# A nanobody against a DJ-1/PfpI family protein

Our starting design was a 124-residue nanobody, set with its three CDR loops and part of its framework against a DJ-1/PfpI family protein from Betaproteobacteria, possibly a single domain of it.

Target sequence: MKPLTWILAAVCLLTGAVCNADSKQKVRVAFVISDGFDLIDFAGPWEVFQDVMLGPANDDMDMPYELYTVSSSQSAVTSSGGARVVPQYTLDDAPRPDLIVIGAQSDNGAKLLAWLGSQHASRVTIMSVCTGARKLALAGLLDGKPATSHHEYLTEFQKKFPQVRWQASRRYVRSDETIYTAAGLTSGIDLALHLVATRFGAQVAQRTADYIEYRGDGWKEAD

Starting nanobody: QVQLVESGGGLVQAGDSLRLACAASGITSLIQFIGWFRQAPGKEREYIARIDVNRGFTYYADSVKGRYTISRDNAKNTAYLQMNSLKPEDTANYYCAAKALNLATRLGERTTYWGQGTQVTVSS

The two are predicted to dock like this:
Amino acid sequence: MKPLTWILAAVCLLTGAVCNADSKQKVRVAFVISDGFDLIDFAGPWEVFQDVMLGPANDDMDMPYELYTVSSSQSAVTSSGGARVVPQYTLDDAPRPDLIVIGAQSDNGAKLLAWLGSQHASRVTIMSVCTGARKLALAGLLDGKPATSHHEYLTEFQKKFPQVRWQASRRYVRSDETIYTAAGLTSGIDLALHLVATRFGAQVAQRTADYIEYRGDGWKEAD
Amino acid sequence: QVQLVESGGGLVQAGDSLRLACAASGITSLIQFIGWFRQAPGKEREYIARIDVNRGFTYYADSVKGRYTISRDNAKNTAYLQMNSLKPEDTANYYCAAKALNLATRLGERTTYWGQGTQVTVSS
Repeated sequence: MKPLTWILAAVCLLTGAVCNADSKQKVRVAFVISDGFDLIDFAGPWEVFQDVMLGPANDDMDMPYELYTVSSSQSAVTSSGGARVVPQYTLDDAPRPDLIVIGAQSDNGAKLLAWLGSQHASRVTIMSVCTGARKLALAGLLDGKPATSHHEYLTEFQKKFPQVRWQASRRYVRSDETIYTAAGLTSGIDLALHLVATRFGAQVAQRTADYIEYRGDGWKEAD
Repeated sequence: QVQLVESGGGLVQAGDSLRLACAASGITSLIQFIGWFRQAPGKEREYIARIDVNRGFTYYADSVKGRYTISRDNAKNTAYLQMNSLKPEDTANYYCAAKALNLATRLGERTTYWGQGTQVTVSS
């Protein structure tokens, strides 16, 4: 009967969770790294996402994020301070992500830029931290859009990328529907928590901030 | 990659105490959390306690807060659940669980490993 089918569909739409009840769909986060990567641009957002636990209405051990590293090769990459990380995937074999995190690092190569462009065209969300916004600007993804970066680089970026509307004194900026740019270093923690709040609600983001003992509140700012 | 074996369940009277143990074996160095769940007949599974293995932070459900204490012995790879002031409504099958990084995948997936459960019955 048509009315009964419509009632079941309406219930699913009103509750959302009932249509995919108890589905543990994971959010895939690809972390792009290369030699010279800024450690906290990578590790800050990584720690935030890895420690998200859904609340008492769900299994408290339900951790919705799956995190992985992507680089040009699987050879170890060295941070600007000397820490070494072995990437899990290359740009050629990485699974399709739901979110890309890219901070300050050495790679400005055409393959990375094309990959970022392709992912954006496929509606994958991209967040940059610090001078990671340079990669997005080089790929043409920020043209005509608001963006931010590490404060010491904004004058240079204004000259080099005059088509981008660079914003000073912002922890992060929503550049378009699927692009976010954060300022330097710990601003990436605020942006990661902001994205957690957007996807799972402010209560989940606050609980995550409390768990990692992060007392900053920049993640509560409008994007 | 992780095996969990619970022990210490049994029949007790209201007001009694019990101590459950969860012995972990296999690749235990990548365990992030060890926790306890319980399931009474006809009820949904309830998450009741956890401990962060490296940081020591604990969580307790409101239904057991103040009565239950989770702890661990790293040398034995064992977590304990001390249950005091037991009530008939605490009657359930108690499961240990561990959340650990799964090295068999390249996606950084964390997997929950479960024990078989141990029965706790509290008579009035």

Numbering runs sequentially along each chain, without an antibody scheme. All structures here were computed, and every outcome came from comparing predicted interfaces, with nothing measured.

The nanobody's F33, F37, Y47 and K99 gathered around the target's loop methionines, M53, M61 and M63. In CDR2, R50 paired with the target's D60, R55 paired with its helical E47 and D51, and F57 rested on its Y211. CDR3 extended across the target's strand residues E66 and Y68 to Q88, Y89 and D93.

## 1. F33L+G108Q

For F33L+G108Q, the model predicted improved binding. In CDR1, phenylalanine had touched the target's M53, M63 and Y211, while the smaller leucine kept only M53. In CDR3, glycine had hardly reached the target's L67. Glutamine lay against it, formed a backbone-to-backbone hydrogen bond with it, and also bonded to the target's Q50. The binder's L107 lost its packing against the target's Y89.

The glutamine contacts looked helpful, but neither mutation was tried alone. Both were carried forward.

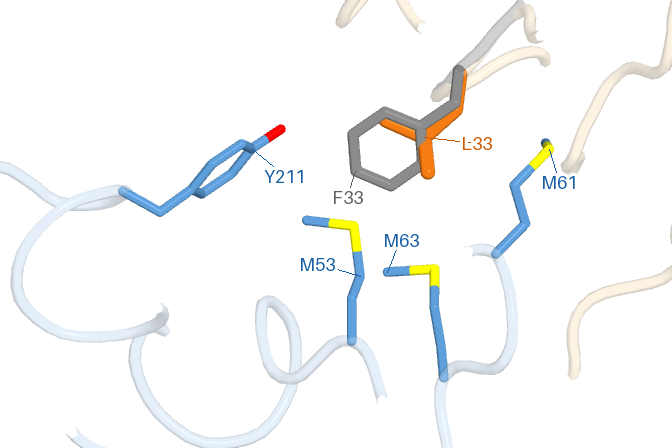
F33L near the target's M53, M61, M63 and Y211, with the old binder laid onto the new pose, the old side chain gray, the new one orange and target residues blue. These views use one predicted model apiece and draw its polar contacts as dashes; the discussion ignores those that don't recur across predictions.

## 2. G35V

Relative to the best design so far, G35V made the nanobody a far poorer predicted binder. This CDR1 glycine had just grazed the target's M61, and with valine the model found no reliable pose. A branched side chain may have crowded the space beside the methionine. Glycine stayed.

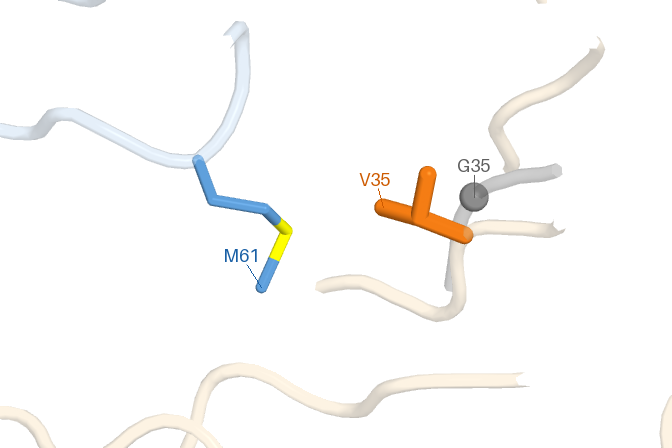
G35V beside the target's M61.

## 3. L30S

L30S seemed to enhance predicted affinity. Neither residue at this CDR1 position touched the target consistently. Elsewhere, the binder's Y47 lost contact with the target's M61, and its Q108 lost the backbone pairing with the target's L67. So the contacts did not explain the gain, but serine joined the best design so far.

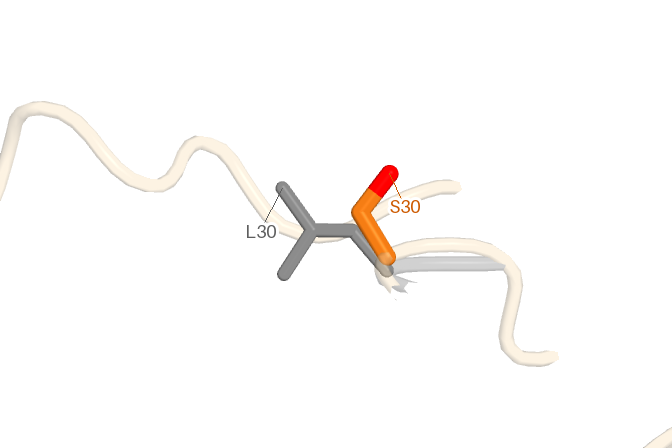
L30S, with the old binder laid onto the new pose and no target residue close enough to draw.

## 4. L33A

The model said that L33A greatly weakened the interface. By now, leucine nestled against the target's M53 and M61, whereas the alanine variant could not be placed with confidence. Phenylalanine and leucine had both supported a pose, which suggested that these methionines needed a larger hydrophobic partner than a methyl group. Leucine was retained.

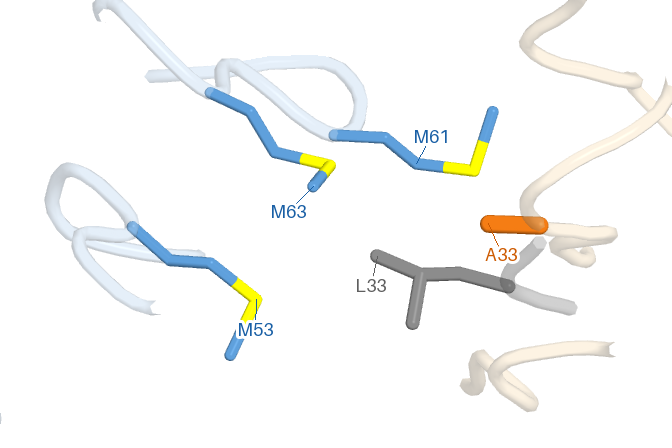
L33A among the target's M53, M61 and M63.

## 5. D52H+A98D

In simulations of the complex, the D52H+A98D variant was predicted to bind far less favorably than the best design so far. D52 in CDR2 had only brushed the target's Y211, as had A98 in CDR3 its M61, and the variant had no dependable pose. A charge beside methionine could have been costly, but so could the bulkier histidine. Both were dropped.

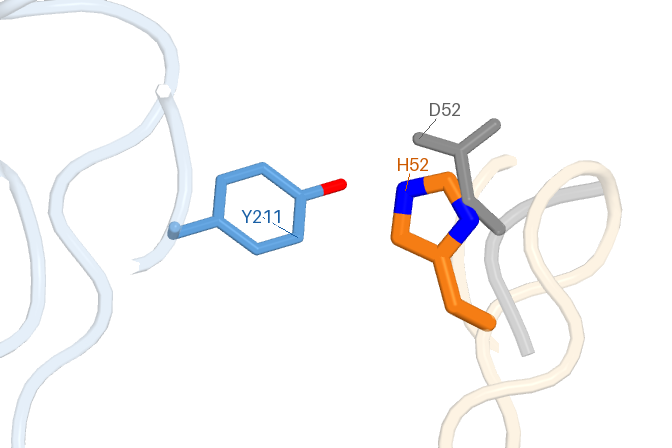
D52H near the target's Y211.

## 6. A98Y

With A98Y, the prediction was impaired binding. Tyrosine made no more than the glancing contact with the target's M61 that alanine had, although the binder's K99 gained contact with the target's M63. The contacts gave no clear cause, and perhaps this position simply suited a small residue. Alanine remained.

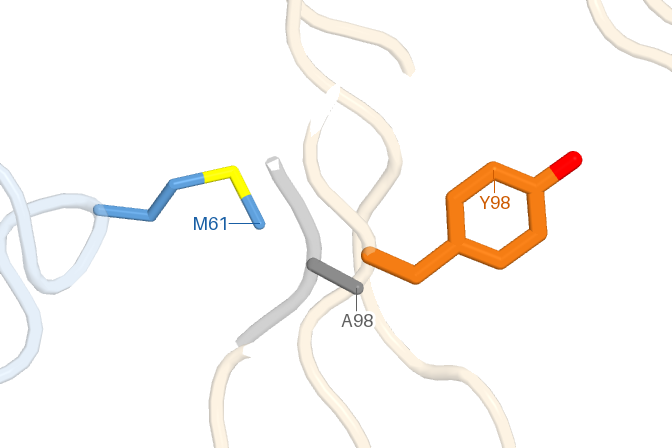
A98Y beside the target's M61.

## 7. I34R+G35S

Against the best design so far, I34R+G35S gave a poorer predicted binder. Position 34 had no lasting target contact either way, and serine, like glycine, only skimmed the target's M61. The binder's Y47 regained that methionine. Considering valine earlier, any side chain at 35 may have been unwelcome, though arginine might instead have disturbed the nanobody's core. Neither was kept.

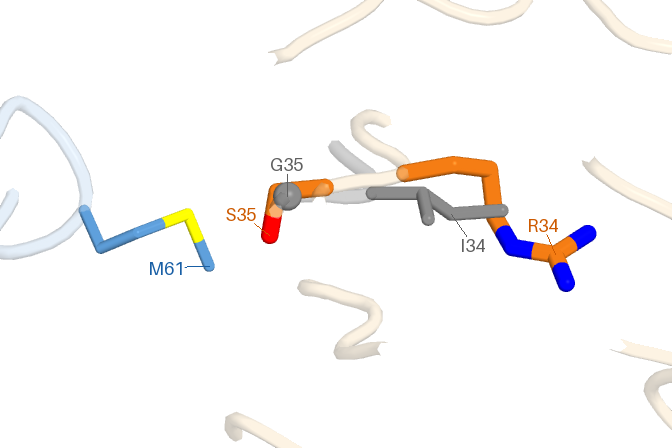
I34R+G35S near the target's M61.

## 8. N102G

N102G appeared to diminish computed affinity. Neither residue at this CDR3 position engaged the target steadily, and the binder's Q108 even recovered its backbone pairing with the target's L67. Glycine may have loosened the loop, but the contacts could not tell us. Asparagine stayed.

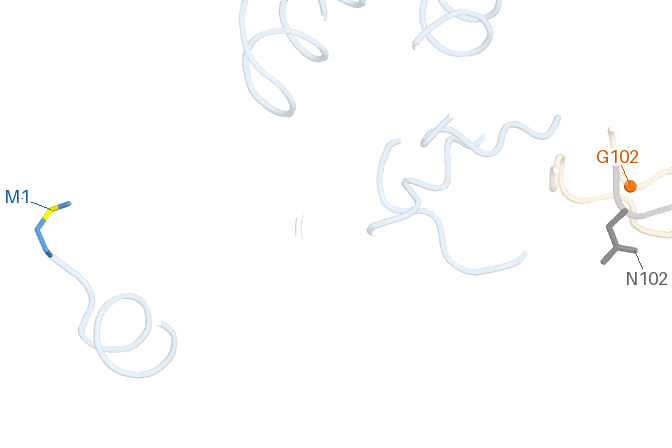
N102G, shown with the target's M1.

## 9. F57L

According to the model, F57L left the interface about as strong as before. Leucine leaned on the target's Y211 as phenylalanine had, suggesting that this CDR2 position did not require an aromatic ring. The binder's R45 gained a salt bridge to the target's D59, while its Y47 lost contact with the target's D60. The mutation was not adopted.

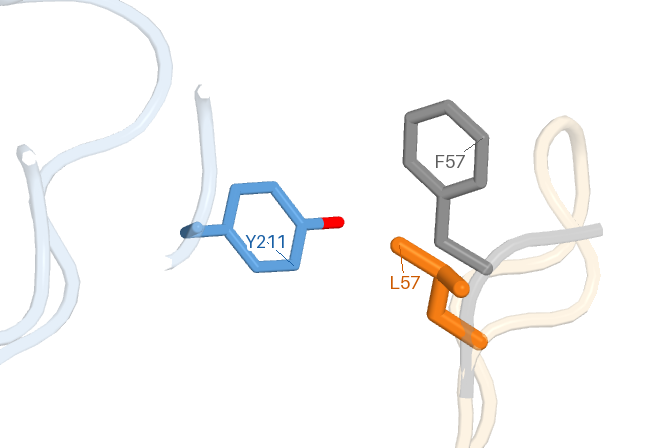
F57L against the target's Y211.

## 10. T105K+R106Y

The T105K+R106Y variant was predicted to bind less favorably than the best design so far. In CDR3, position 105 had no steady target contact before or after. R106 had bonded to the backbone of the target's Q88, lain along Y89 and formed a salt bridge with D93. Tyrosine kept only the Y89 contact.

The binder's F37 and E44 newly reached the target's D59 and N58, respectively. Losing arginine's polar interactions was a plausible cost, though not separable from T105K. Both mutations were set aside.

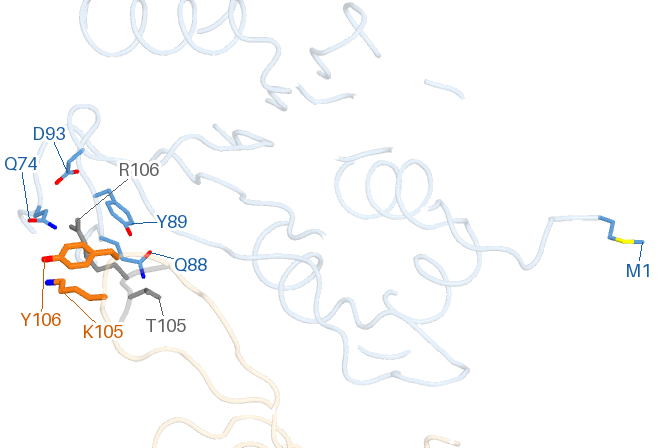
T105K+R106Y with the target's Q74, Q88, Y89 and D93.

## 11. R50K

For R50K, the model predicted impaired binding. In the best design so far, this CDR2 arginine lay against the target's M53. Lysine traded that for a salt bridge and a hydrogen bond to the backbone of the target's D60. The binder's Y59, L107 and Q108 gained contacts too, so a busier interface was not necessarily a better one. Arginine's broad, flat tip may have fitted beside the methionine better, and it stayed.

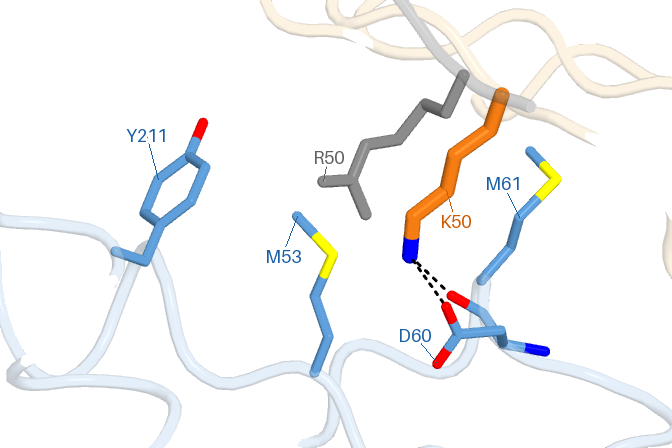
R50K among the target's M53, D60, M61 and Y211.

## 12. F57I

Compared with the best design so far, F57I made the nanobody a better predicted binder. Isoleucine still met the target's Y211, but the pose shifted. In the framework, F37 reached the target's D59, while Y47 bonded to the target's D60 and settled against M61.

Since leucine had made little difference, removing the ring was probably not the whole story. Isoleucine's branching close to the backbone may have favored the new seating. It was carried forward.

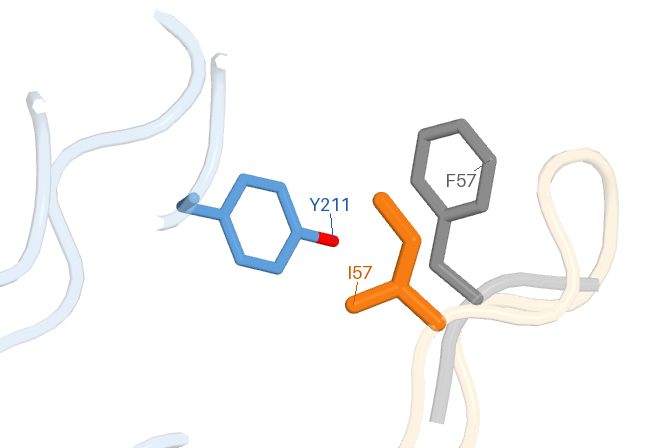
F57I against the target's Y211.

## 13. R55Y

R55Y seemed to reduce predicted affinity sharply. This CDR2 arginine had formed salt bridges with the target's E47 and D51, which neutral tyrosine gave up for contact with the target's Y211. The pose moved, and the binder's F37, Y47 and R50 lost interactions with the target's D59 and D60. The acidic helical patch apparently needed a positive partner, and arginine was retained.

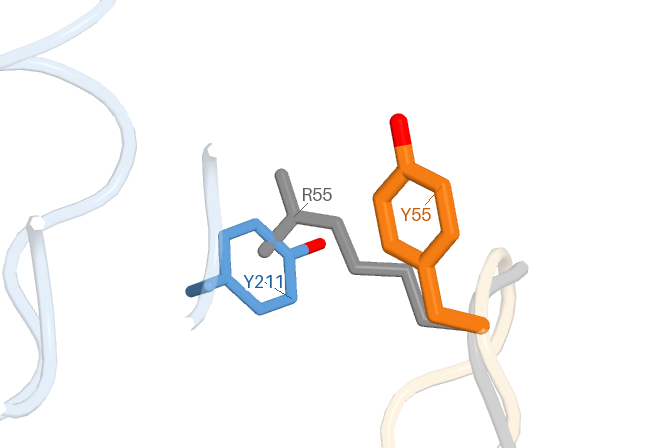
R55Y near the target's Y211, with the old binder laid onto the new pose.

## 14. K99Y

The model indicated that K99Y severely weakened the interface. This CDR3 lysine had run alongside the target's M61 and hydrogen-bonded to its backbone. With tyrosine, no trustworthy pose emerged, perhaps because a rigid ring could not fit where the slender chain had. Lysine remained.

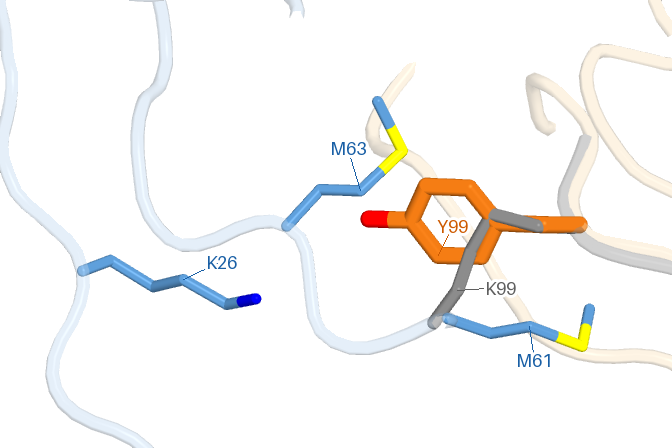
K99Y near the target's K26, M61 and M63, with the variant laid onto the earlier design's pose.

## 15. K99N+R106A

In the simulated complex, K99N+R106A was expected to bind much less favorably than the best design so far. Asparagine preserved lysine's interactions with the target's M61 and added M63. Alanine, however, surrendered arginine's hold on the target's Q88 and D93, leaving a backbone hydrogen bond to Y89.

As the pose shifted, the binder's L107 and Q108 lost contacts with the target's R28, E66 and L67, though its E109 picked up E66. The losses pointed toward R106A, but neither mutation was isolated, and both were discarded.

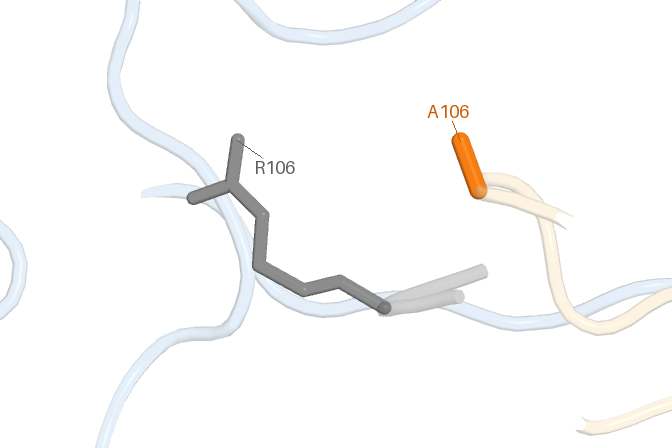
R106A, with the old binder laid onto the new pose and no target residue close enough to draw.

## 16. L107Y+R110E

For L107Y+R110E, the model predicted greatly impaired binding. In CDR3, L107 had sat against the target's R28, E66 and Y68, with a backbone bond to Y89. R110 had touched the target's M63 and bonded to the backbone of Y65. The variant yielded no convincing pose. Tyrosine may have been too large, or glutamate may have been repelled by this acidic surface. Neither was kept.

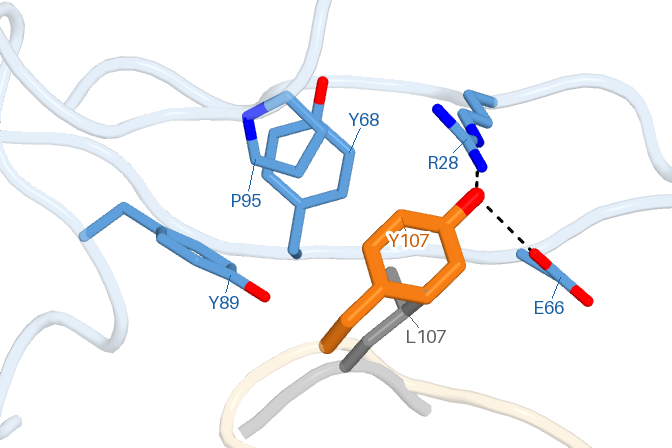
L107Y among the target's R28, E66, Y68, Y89 and P95.

## What the predictions favored

The best design overall came from variant 12 and combined L30S, F33L, F57I and G108Q. Its predicted binding was far better than the starting design's, with moderate confidence in the modelled interface.

Final nanobody: QVQLVESGGGLVQAGDSLRLACAASGITSSIQLIGWFRQAPGKEREYIARIDVNRGITYYADSVKGRYTISRDNAKNTAYLQMNSLKPEDTANYYCAAKALNLATRLQERTTYWGQGTQVTVSS

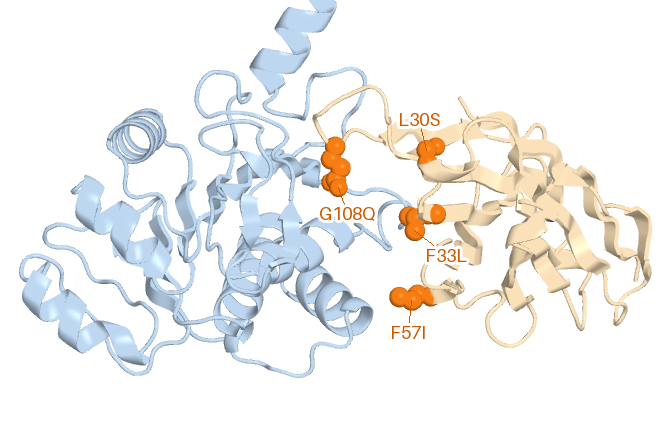
The whole final complex, with the target pale blue, the binder pale orange and side chains that differ from the start as orange spheres.

The predictions favored hydrophobic cover for the target's M53, M61 and M63, supplied by the binder's L33, F37 and Y47, with slender K99 reaching the backbone of M61. Against the target's Y211, isoleucine was the best residue tried at binder position 57.

Around this center, they favored arginines facing the target's acids: R55 toward E47 and D51, R50 toward D60, and R106 toward D93. The binder's L107, Q108 and R110 lined the target's strand from Y65 to Y68, combining packing with hydrogen bonds to its backbone, although their separate contributions were untested. Away from the interface, S30 and N102 were preferred for reasons the contacts did not reveal.

What the predictions advised against was shrinking binder position 33 to alanine, enlarging G35 or A98, putting an aromatic ring at 99, and replacing the interface arginines, even with lysine at position 50.